Tuning a nanobody against an ArsR-type protein

The target is a bacterial HTH arsR-type domain-containing protein, where HTH stands for helix-turn-helix. Its sequence, which may be one domain of the whole, is: MIAQYEKLFKALGDKSRLRILKMLELRPMCVCEIRYILKLSQPTVSGHLKILKEAGLVKDKKNGLWVTYSIKKDRLNNGVLNILKNLEKDSQIRKDLKLVESISREIVSRL

The site lies mostly along helices and loops near the target's C-terminus. The binder is a 113-residue nanobody that starts as: QVQLVESGGGLVQPGRSLRLSCAASGYDDPFPVMAWYRQAPGKQRELVASIFVDGITVYADSVKGRFTISRDNGKNTVYLQMNSLKPEDTAVYYCNVGARRYWGQGTQVTVSS

The predicted pose of the binder on its target:
């Protein structure tokens, strides 16, 4: 049990992973959308998503030729998201969420 | 409340040009992405072009080199210059903001002899 909690808190201890969680709170997203917003390489974003998935915070789903990520909904993760609620006031998070609402896989995959 | 008003559609002969405009209102900031979609009869709505607030553009393969998207951030207006029009470009063209959330009424473009 303590090892799983260590993994969870280590996963939360990164600016990019916190941004990913707040974005995924809005809707499921593909790696291409997440990397566009973060301005990071695909391997870097995939590494962050792996860490979040292994911590039990996100899940993936294959949708045709692409993979989407979403928040894994359970009582523990709802508590985590509630702790992070005030991040919605952060200027970078607000910019991120505006982009989430403005882009789609169709648009950014063609970049 | 976001409102989008499209204009500039019509009937033209193949090889001719049209310019579509879409004025957005009802919000405080420039939209990060503005886009044009089109829907031909019996087909699904498809992306034609999009333009980001910083000027980056994206085009469908079928329109690259013929269509040019542009925007005026001061007027919150997006344009689509459509050159060398073909019969297969015939469709209702829709202005979009907010990742498929807000749509205009559509403007008919018909390319026919």

Numbering runs sequentially along each chain, with no antibody scheme. CDR1, CDR2 and CDR3 are the nanobody's binding loops. Every structure and binding effect here is computed, and none is measured. Each variant adds binder mutations to the baseline, the best design so far, and is compared with it.

Q: Determine whether predicted binding rises after Ser50Leu in CDR2 and Gly98Lys in CDR3.

A: No, it falls. In the baseline, Ser50 rests against target Ile107, and Gly98 only grazes target Glu101 and Ser102. The variant cannot be placed reliably on the target, so its contacts are unknown. Both mutations add bulk, but neither can be blamed separately, and the pair is dropped.

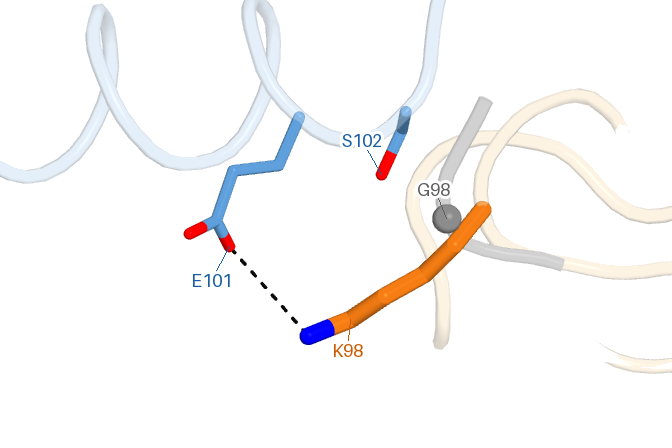
Gly98Lys is shown near target Glu101 and Ser102, with the old residue gray, the new one orange and target residues blue. The close-ups each come from a single predicted structure, whose polar contacts are dashed; only those that persist from model to model count as bonds in the text.

Q: Would Arg100Gly in CDR3 hurt how this binder sticks to the target?

A: Yes, it's predicted to hurt. Arg100 forms a salt bridge, a pairing of opposite charges, with target Glu106. The variant has no dependable bound model. Glycine removes the charge and makes the loop more flexible, and either could matter. Arg100 stays.

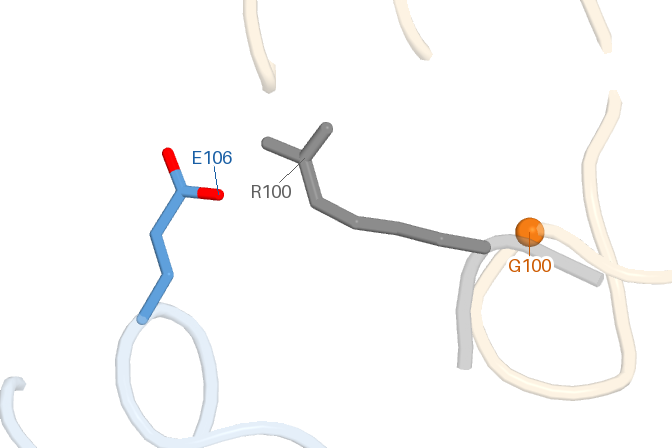
Arg100Gly is shown with target Glu106.

Q: Does the Val58Ile variant, altered in CDR2, hold on to the target more tightly?

A: Seemingly not; its predicted grip loosens. Val58 sits against target Arg110 and Leu111. Isoleucine is just one carbon larger, yet no trustworthy complex emerges, which suggests little spare room here. Val58 stays.

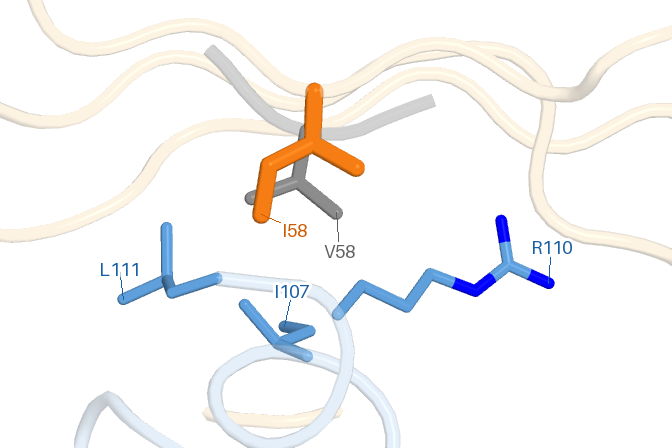
Val58Ile is shown with target Ile107, Arg110 and Leu111.

Q: Determine whether predicted binding rises after Ser50Ala in CDR2.

A: Yes, it rises. Both serine and alanine touch target Ile107, so the partner is unchanged. Removing the polar hydroxyl probably gives that hydrophobic side chain a better-matched neighbor without adding bulk. Ala50 enters the baseline.

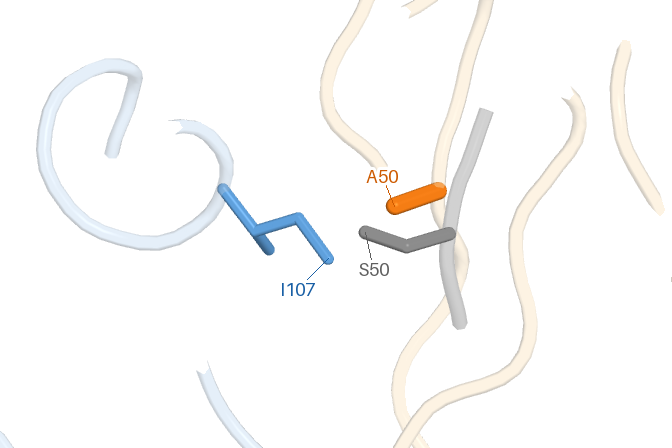
Ser50Ala is shown with target Ile107.

Q: Would Val33Ile in CDR1 with Arg100Met in CDR3 hurt how this binder sticks?

A: Yes, the pair is predicted to hurt. Val33 touches target Ile107, while Ile33 also reaches target Ile103, and binder Phe52 picks up target Val108. Arg100 has no lasting target contact in this baseline, and methionine makes none either. These contacts do not explain the loss, and the pair is dropped.

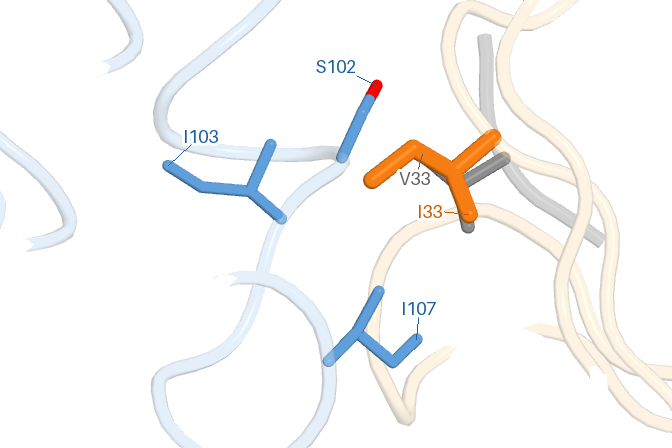
Val33Ile is shown with target Ser102, Ile103 and Ile107.

Q: Does the Gly98Leu variant, altered in CDR3, hold on more tightly?

A: Seemingly not; its predicted grip stays similar. Leucine, like glycine, only skims target Glu101 and Ser102, although binder Val33 gains contact with that serine. A hydrophobic side chain presumably has little to offer these polar neighbors. The baseline is unchanged.

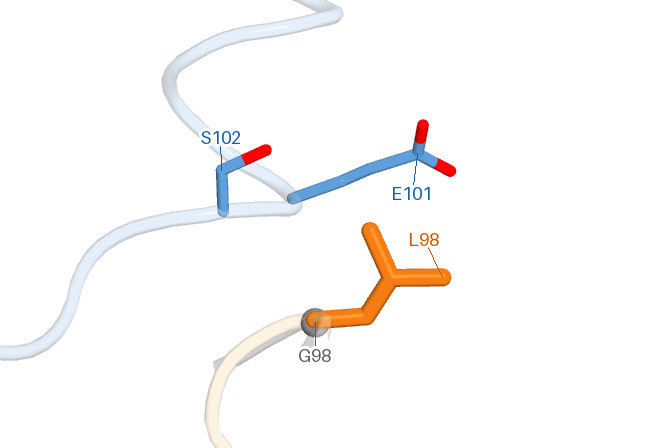
Gly98Leu is shown with target Glu101 and Ser102.

Q: Determine whether predicted binding rises after Ala99Phe in CDR3.

A: No, it stays about flat. Ala99 lies against target Ser102, whereas Phe99 lies against target Ser104, and binder Val33 takes up contact with target Ser102. The ring seems to trade one small polar partner for another at no clear profit, and it is not kept.

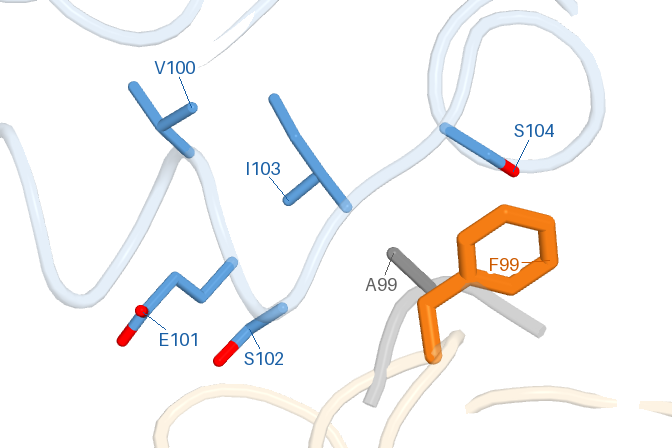
Ala99Phe is shown with the target stretch from Val100 to Ser104.

Q: Would Pro32Tyr in CDR1 hurt how this binder sticks to the target?

A: No, it's actually predicted to help. Pro32 touches target Leu99 and Ser102. Tyrosine keeps both, extends to target Ile103 and Tyr36, and hydrogen-bonds to the latter. A ring with a polar tip plausibly suits this mixed hydrophobic and polar patch. Tyr32 joins the baseline.

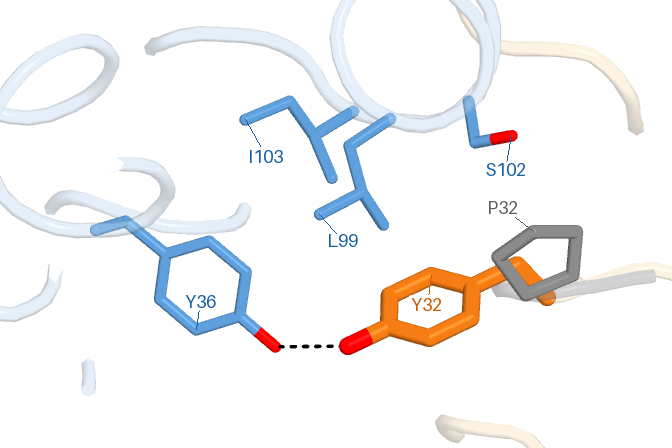
Pro32Tyr is shown with target Tyr36, Leu99, Ser102 and Ile103.

Q: Does the variant with Val33Ile in CDR1 and Gly98Lys in CDR3 hold on more tightly?

A: Seemingly yes; its predicted grip tightens. Ile33 keeps valine's contact with target Ile107 and adds target Ile103. Where Gly98 hardly reaches target Glu101, Lys98 forms a salt bridge with it. Binder Ala99 loses its packing against target Ser102 and Ile103, a cost apparently outweighed. This comparison alone cannot divide the credit, and both mutations are carried forward.

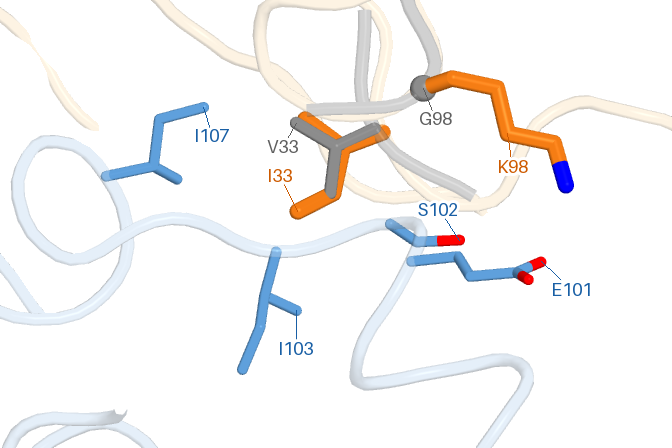
Val33Ile and Gly98Lys are shown with target Glu101, Ser102, Ile103 and Ile107.

Q: Determine whether predicted binding rises after Tyr32Arg in CDR1.

A: No, it falls sharply. Arginine still touches target Leu99 and Ser102, but gives up the hydrogen bond to target Tyr36 and the packing against that residue and target Ile103. A flexible, charged chain apparently cannot stand in for the aromatic ring. Tyr32 stays.

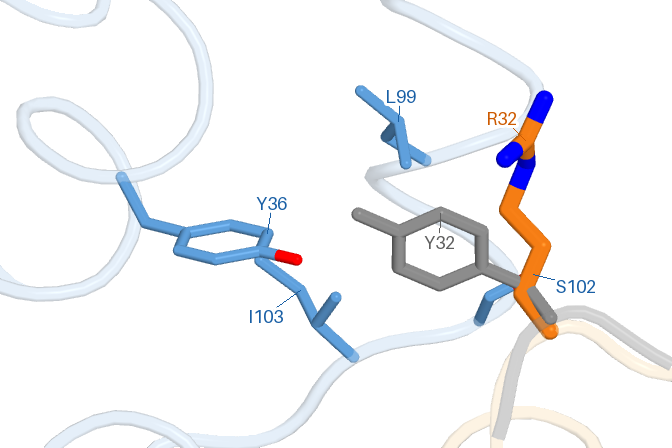
Tyr32Arg is shown with target Tyr36, Leu99, Ser102 and Ile103.

Q: Would the CDR1 reversion Ile33Val hurt how this binder sticks?

A: No, the prediction shows no real effect. Valine keeps target Ile107 and loses target Ile103, so that extra contact seems to matter little. Because Lys98 is still present, this variant points to Gly98Lys and its salt bridge as the main source of the earlier joint gain. The baseline keeps Ile33.

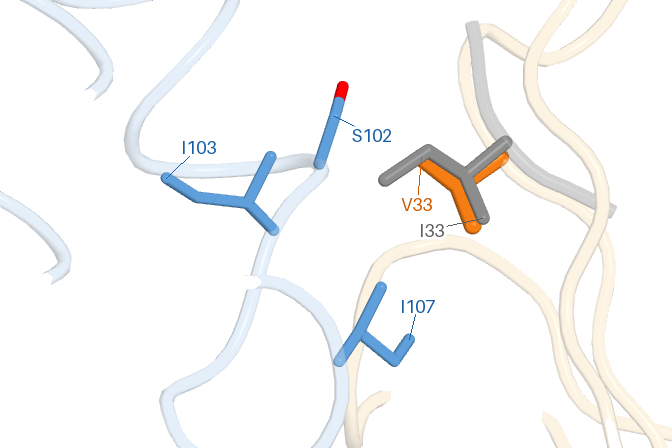
Ile33Val is shown with target Ser102, Ile103 and Ile107.

Q: Does the variant with Phe52Met in CDR2 and Lys98Tyr in CDR3 hold on more tightly?

A: Seemingly not; its predicted grip loosens greatly. Phe52 spans target Tyr36, Ile107 and Leu111, and methionine retains only the last. Tyr98 leans on target Glu101 but cannot make lysine's salt bridge. Hydrophobic contact and charge pairing are lost together, so either or both may be responsible. Neither mutation is kept.

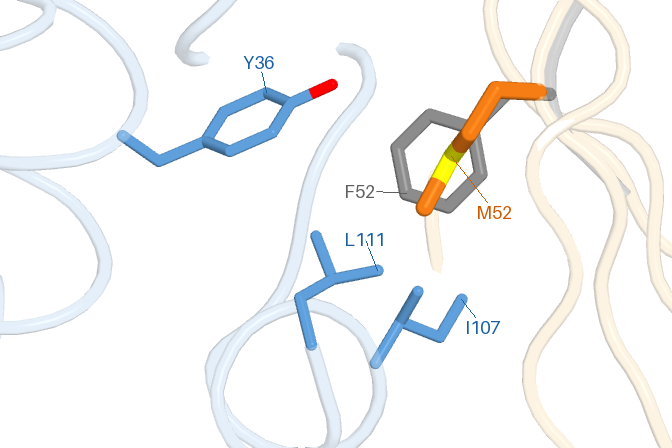
Phe52Met is shown with target Tyr36, Ile107 and Leu111.

Q: Determine whether predicted binding rises after Val58Tyr in CDR2.

A: No, it falls steeply. Tyr58 still touches target Arg110 and adds a hydrogen bond to it, while binder Tyr37 gains contact with target Glu106. However, position 58 loses target Leu111, and binder Phe52 loses target Tyr36. The large ring probably disturbs hydrophobic packing worth more than the new contacts. Val58 stays.

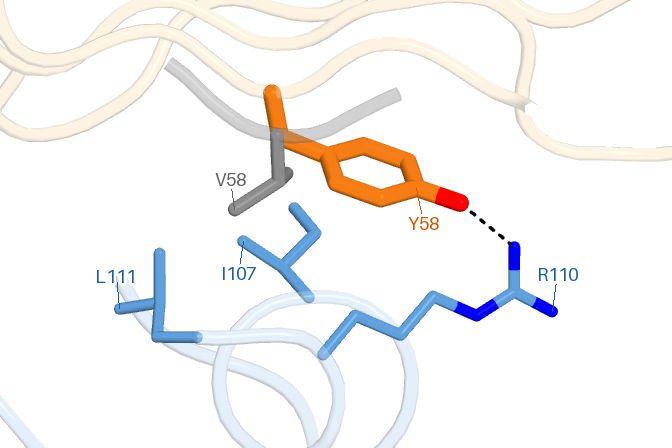
Val58Tyr is shown with target Ile107, Arg110 and Leu111.

Q: Would Asp28Ser in CDR1, Tyr59Phe in CDR2 and Ala99Arg in CDR3 together hurt how this binder sticks?

A: No, they're actually expected to help. Binder position 28 has no steady partner before or after, and position 59 only brushes target Arg110 in both forms. Ala99 makes a backbone-to-backbone hydrogen bond with target Ser102. Arg99 instead hydrogen-bonds to the backbone of target Ile103 and lies along target Arg27, Ser102, Ile103 and Ser104.

This broader contact may outweigh the repulsion between the two nearby arginines, but no mutation is isolated, so the gain belongs to the set. All three enter the baseline.

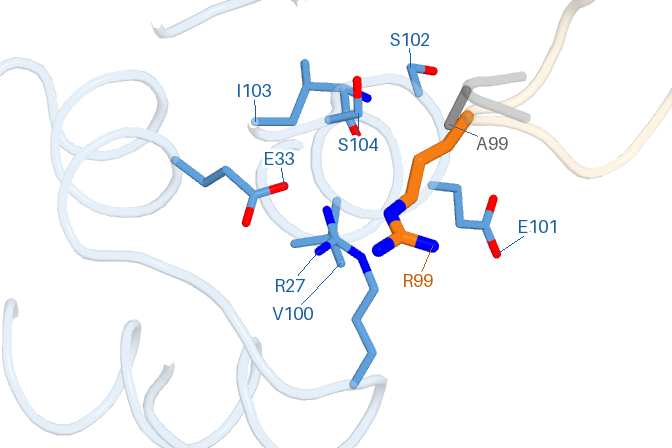
Ala99Arg is shown with target Arg27, Glu33 and Val100 through Ser104.

Q: Does the Phe52Tyr variant, altered in CDR2, hold on more tightly?

A: Seemingly not; its predicted grip is far looser. Phe52 nestles among target Tyr36, Ile107 and Leu111. The added hydroxyl may be too polar or too bulky for this patch, though the variant gives no reliable bound structure to check. Phe52 stays.

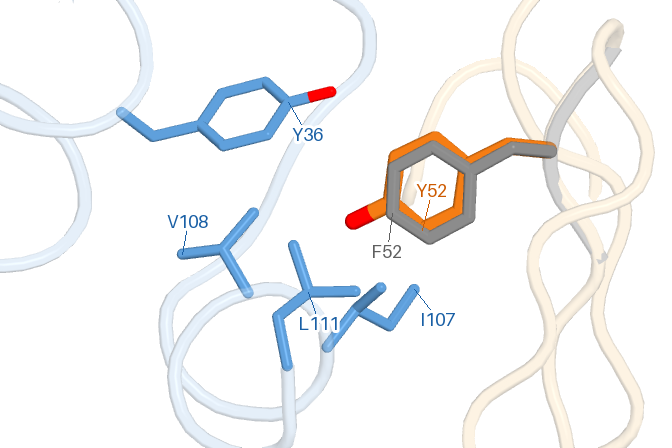
Phe52Tyr is laid onto the baseline pose beside target Tyr36, Ile107, Val108 and Leu111.

Q: Determine whether predicted binding rises after Val58Phe in CDR2.

A: No, it falls a long way. Val58 now touches target Ile107, Arg110 and Leu111, while the variant's placement is uncertain. Together with the isoleucine and tyrosine results, this suggests that extra bulk fits poorly even when it is hydrophobic. The baseline stands.

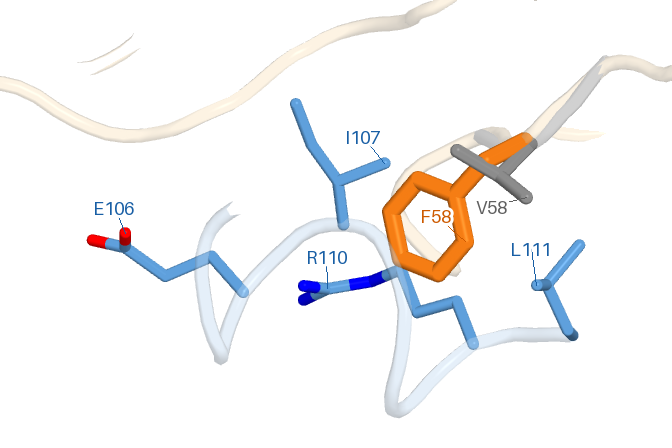
Val58Phe is laid onto the baseline pose beside target Glu106, Ile107, Arg110 and Leu111.

Q: Would Phe52Trp in CDR2 hurt how this binder sticks to the target?

A: Yes, it's predicted to hurt badly. Tryptophan's double ring may not fit where phenylalanine meets target Tyr36, Ile107 and Leu111, though the modelled complex is too uncertain to show this. Being aromatic is apparently not enough, and Phe52 is retained.

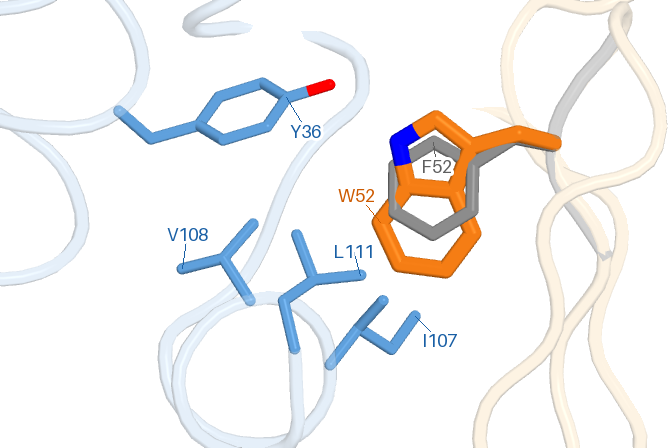
Phe52Trp is laid onto the baseline pose beside target Tyr36, Ile107, Val108 and Leu111.

Q: Does the variant with Val58Ser in CDR2 and Arg99Tyr in CDR3 hold on more tightly?

A: Seemingly not; its predicted grip weakens greatly. No credible bound arrangement emerges. Serine may give up valine's packing against target Ile107, Arg110 and Leu111, and tyrosine may miss arginine's hydrogen bond to the backbone of target Ile103. The effects cannot be separated, and both mutations are dropped.

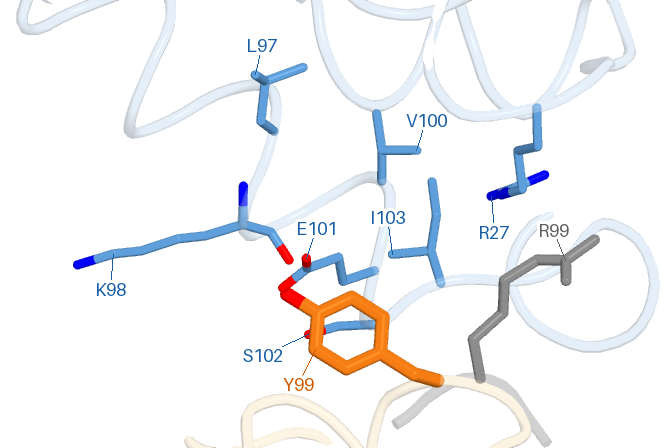
Arg99Tyr is laid onto the baseline pose beside target residues including Arg27, Glu101, Ser102 and Ile103.

The best design carries Asp28Ser, Pro32Tyr, Val33Ile, Ser50Ala, Tyr59Phe, Gly98Lys and Ala99Arg. It is predicted to bind far better than the starting nanobody, and its interface is modelled with confidence. Its sequence is: QVQLVESGGGLVQPGRSLRLSCAASGYSDPFYIMAWYRQAPGKQRELVAAIFVDGITVFADSVKGRFTISRDNGKNTVYLQMNSLKPEDTAVYYCNVKRRRYWGQGTQVTVSS

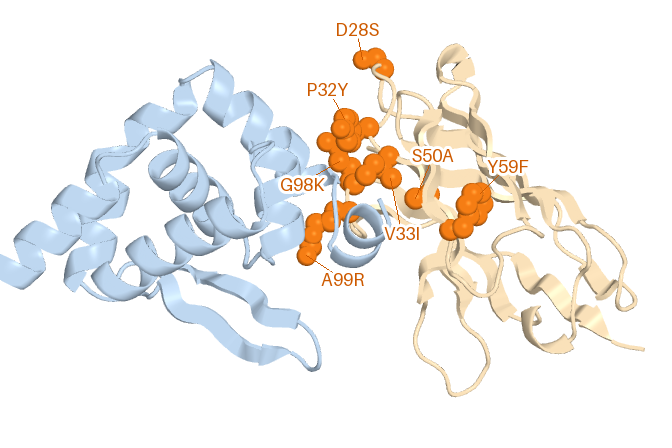
The final complex shows the target in pale blue and the binder in pale orange, with side chains that differ from the start as orange spheres.

The predictions favor a closely fitted hydrophobic surface around target Ile107 and Leu111. The binder supplies a small alanine at 50, phenylalanine at 52 and a compact valine at 58, with framework Leu47 alongside. Valine and isoleucine serve about equally at 33. At binder position 32 they favor tyrosine, which both packs against and hydrogen-bonds to target Tyr36.

In CDR3 they favor long, positive side chains. Binder Lys98 pairs with target Glu101, and binder Arg100 with target Glu106, although that second bridge is not present in every baseline. Binder Arg99 follows the target loop at Ile103 and Ser104, but its benefit is seen only alongside other mutations.

The predictions argue against enlarging binder Val58, exchanging Phe52 for another aromatic, putting arginine at 32 or removing Arg100. Leucine at 50, methionine at 52, serine at 58 and tyrosine at 98 or 99 are suspect, though each loses only in combination. Hydrophobic bulk alone at 98 or 99 brings no predicted gain, which suggests that this polar edge of the site is better met with charge pairing and hydrogen bonds.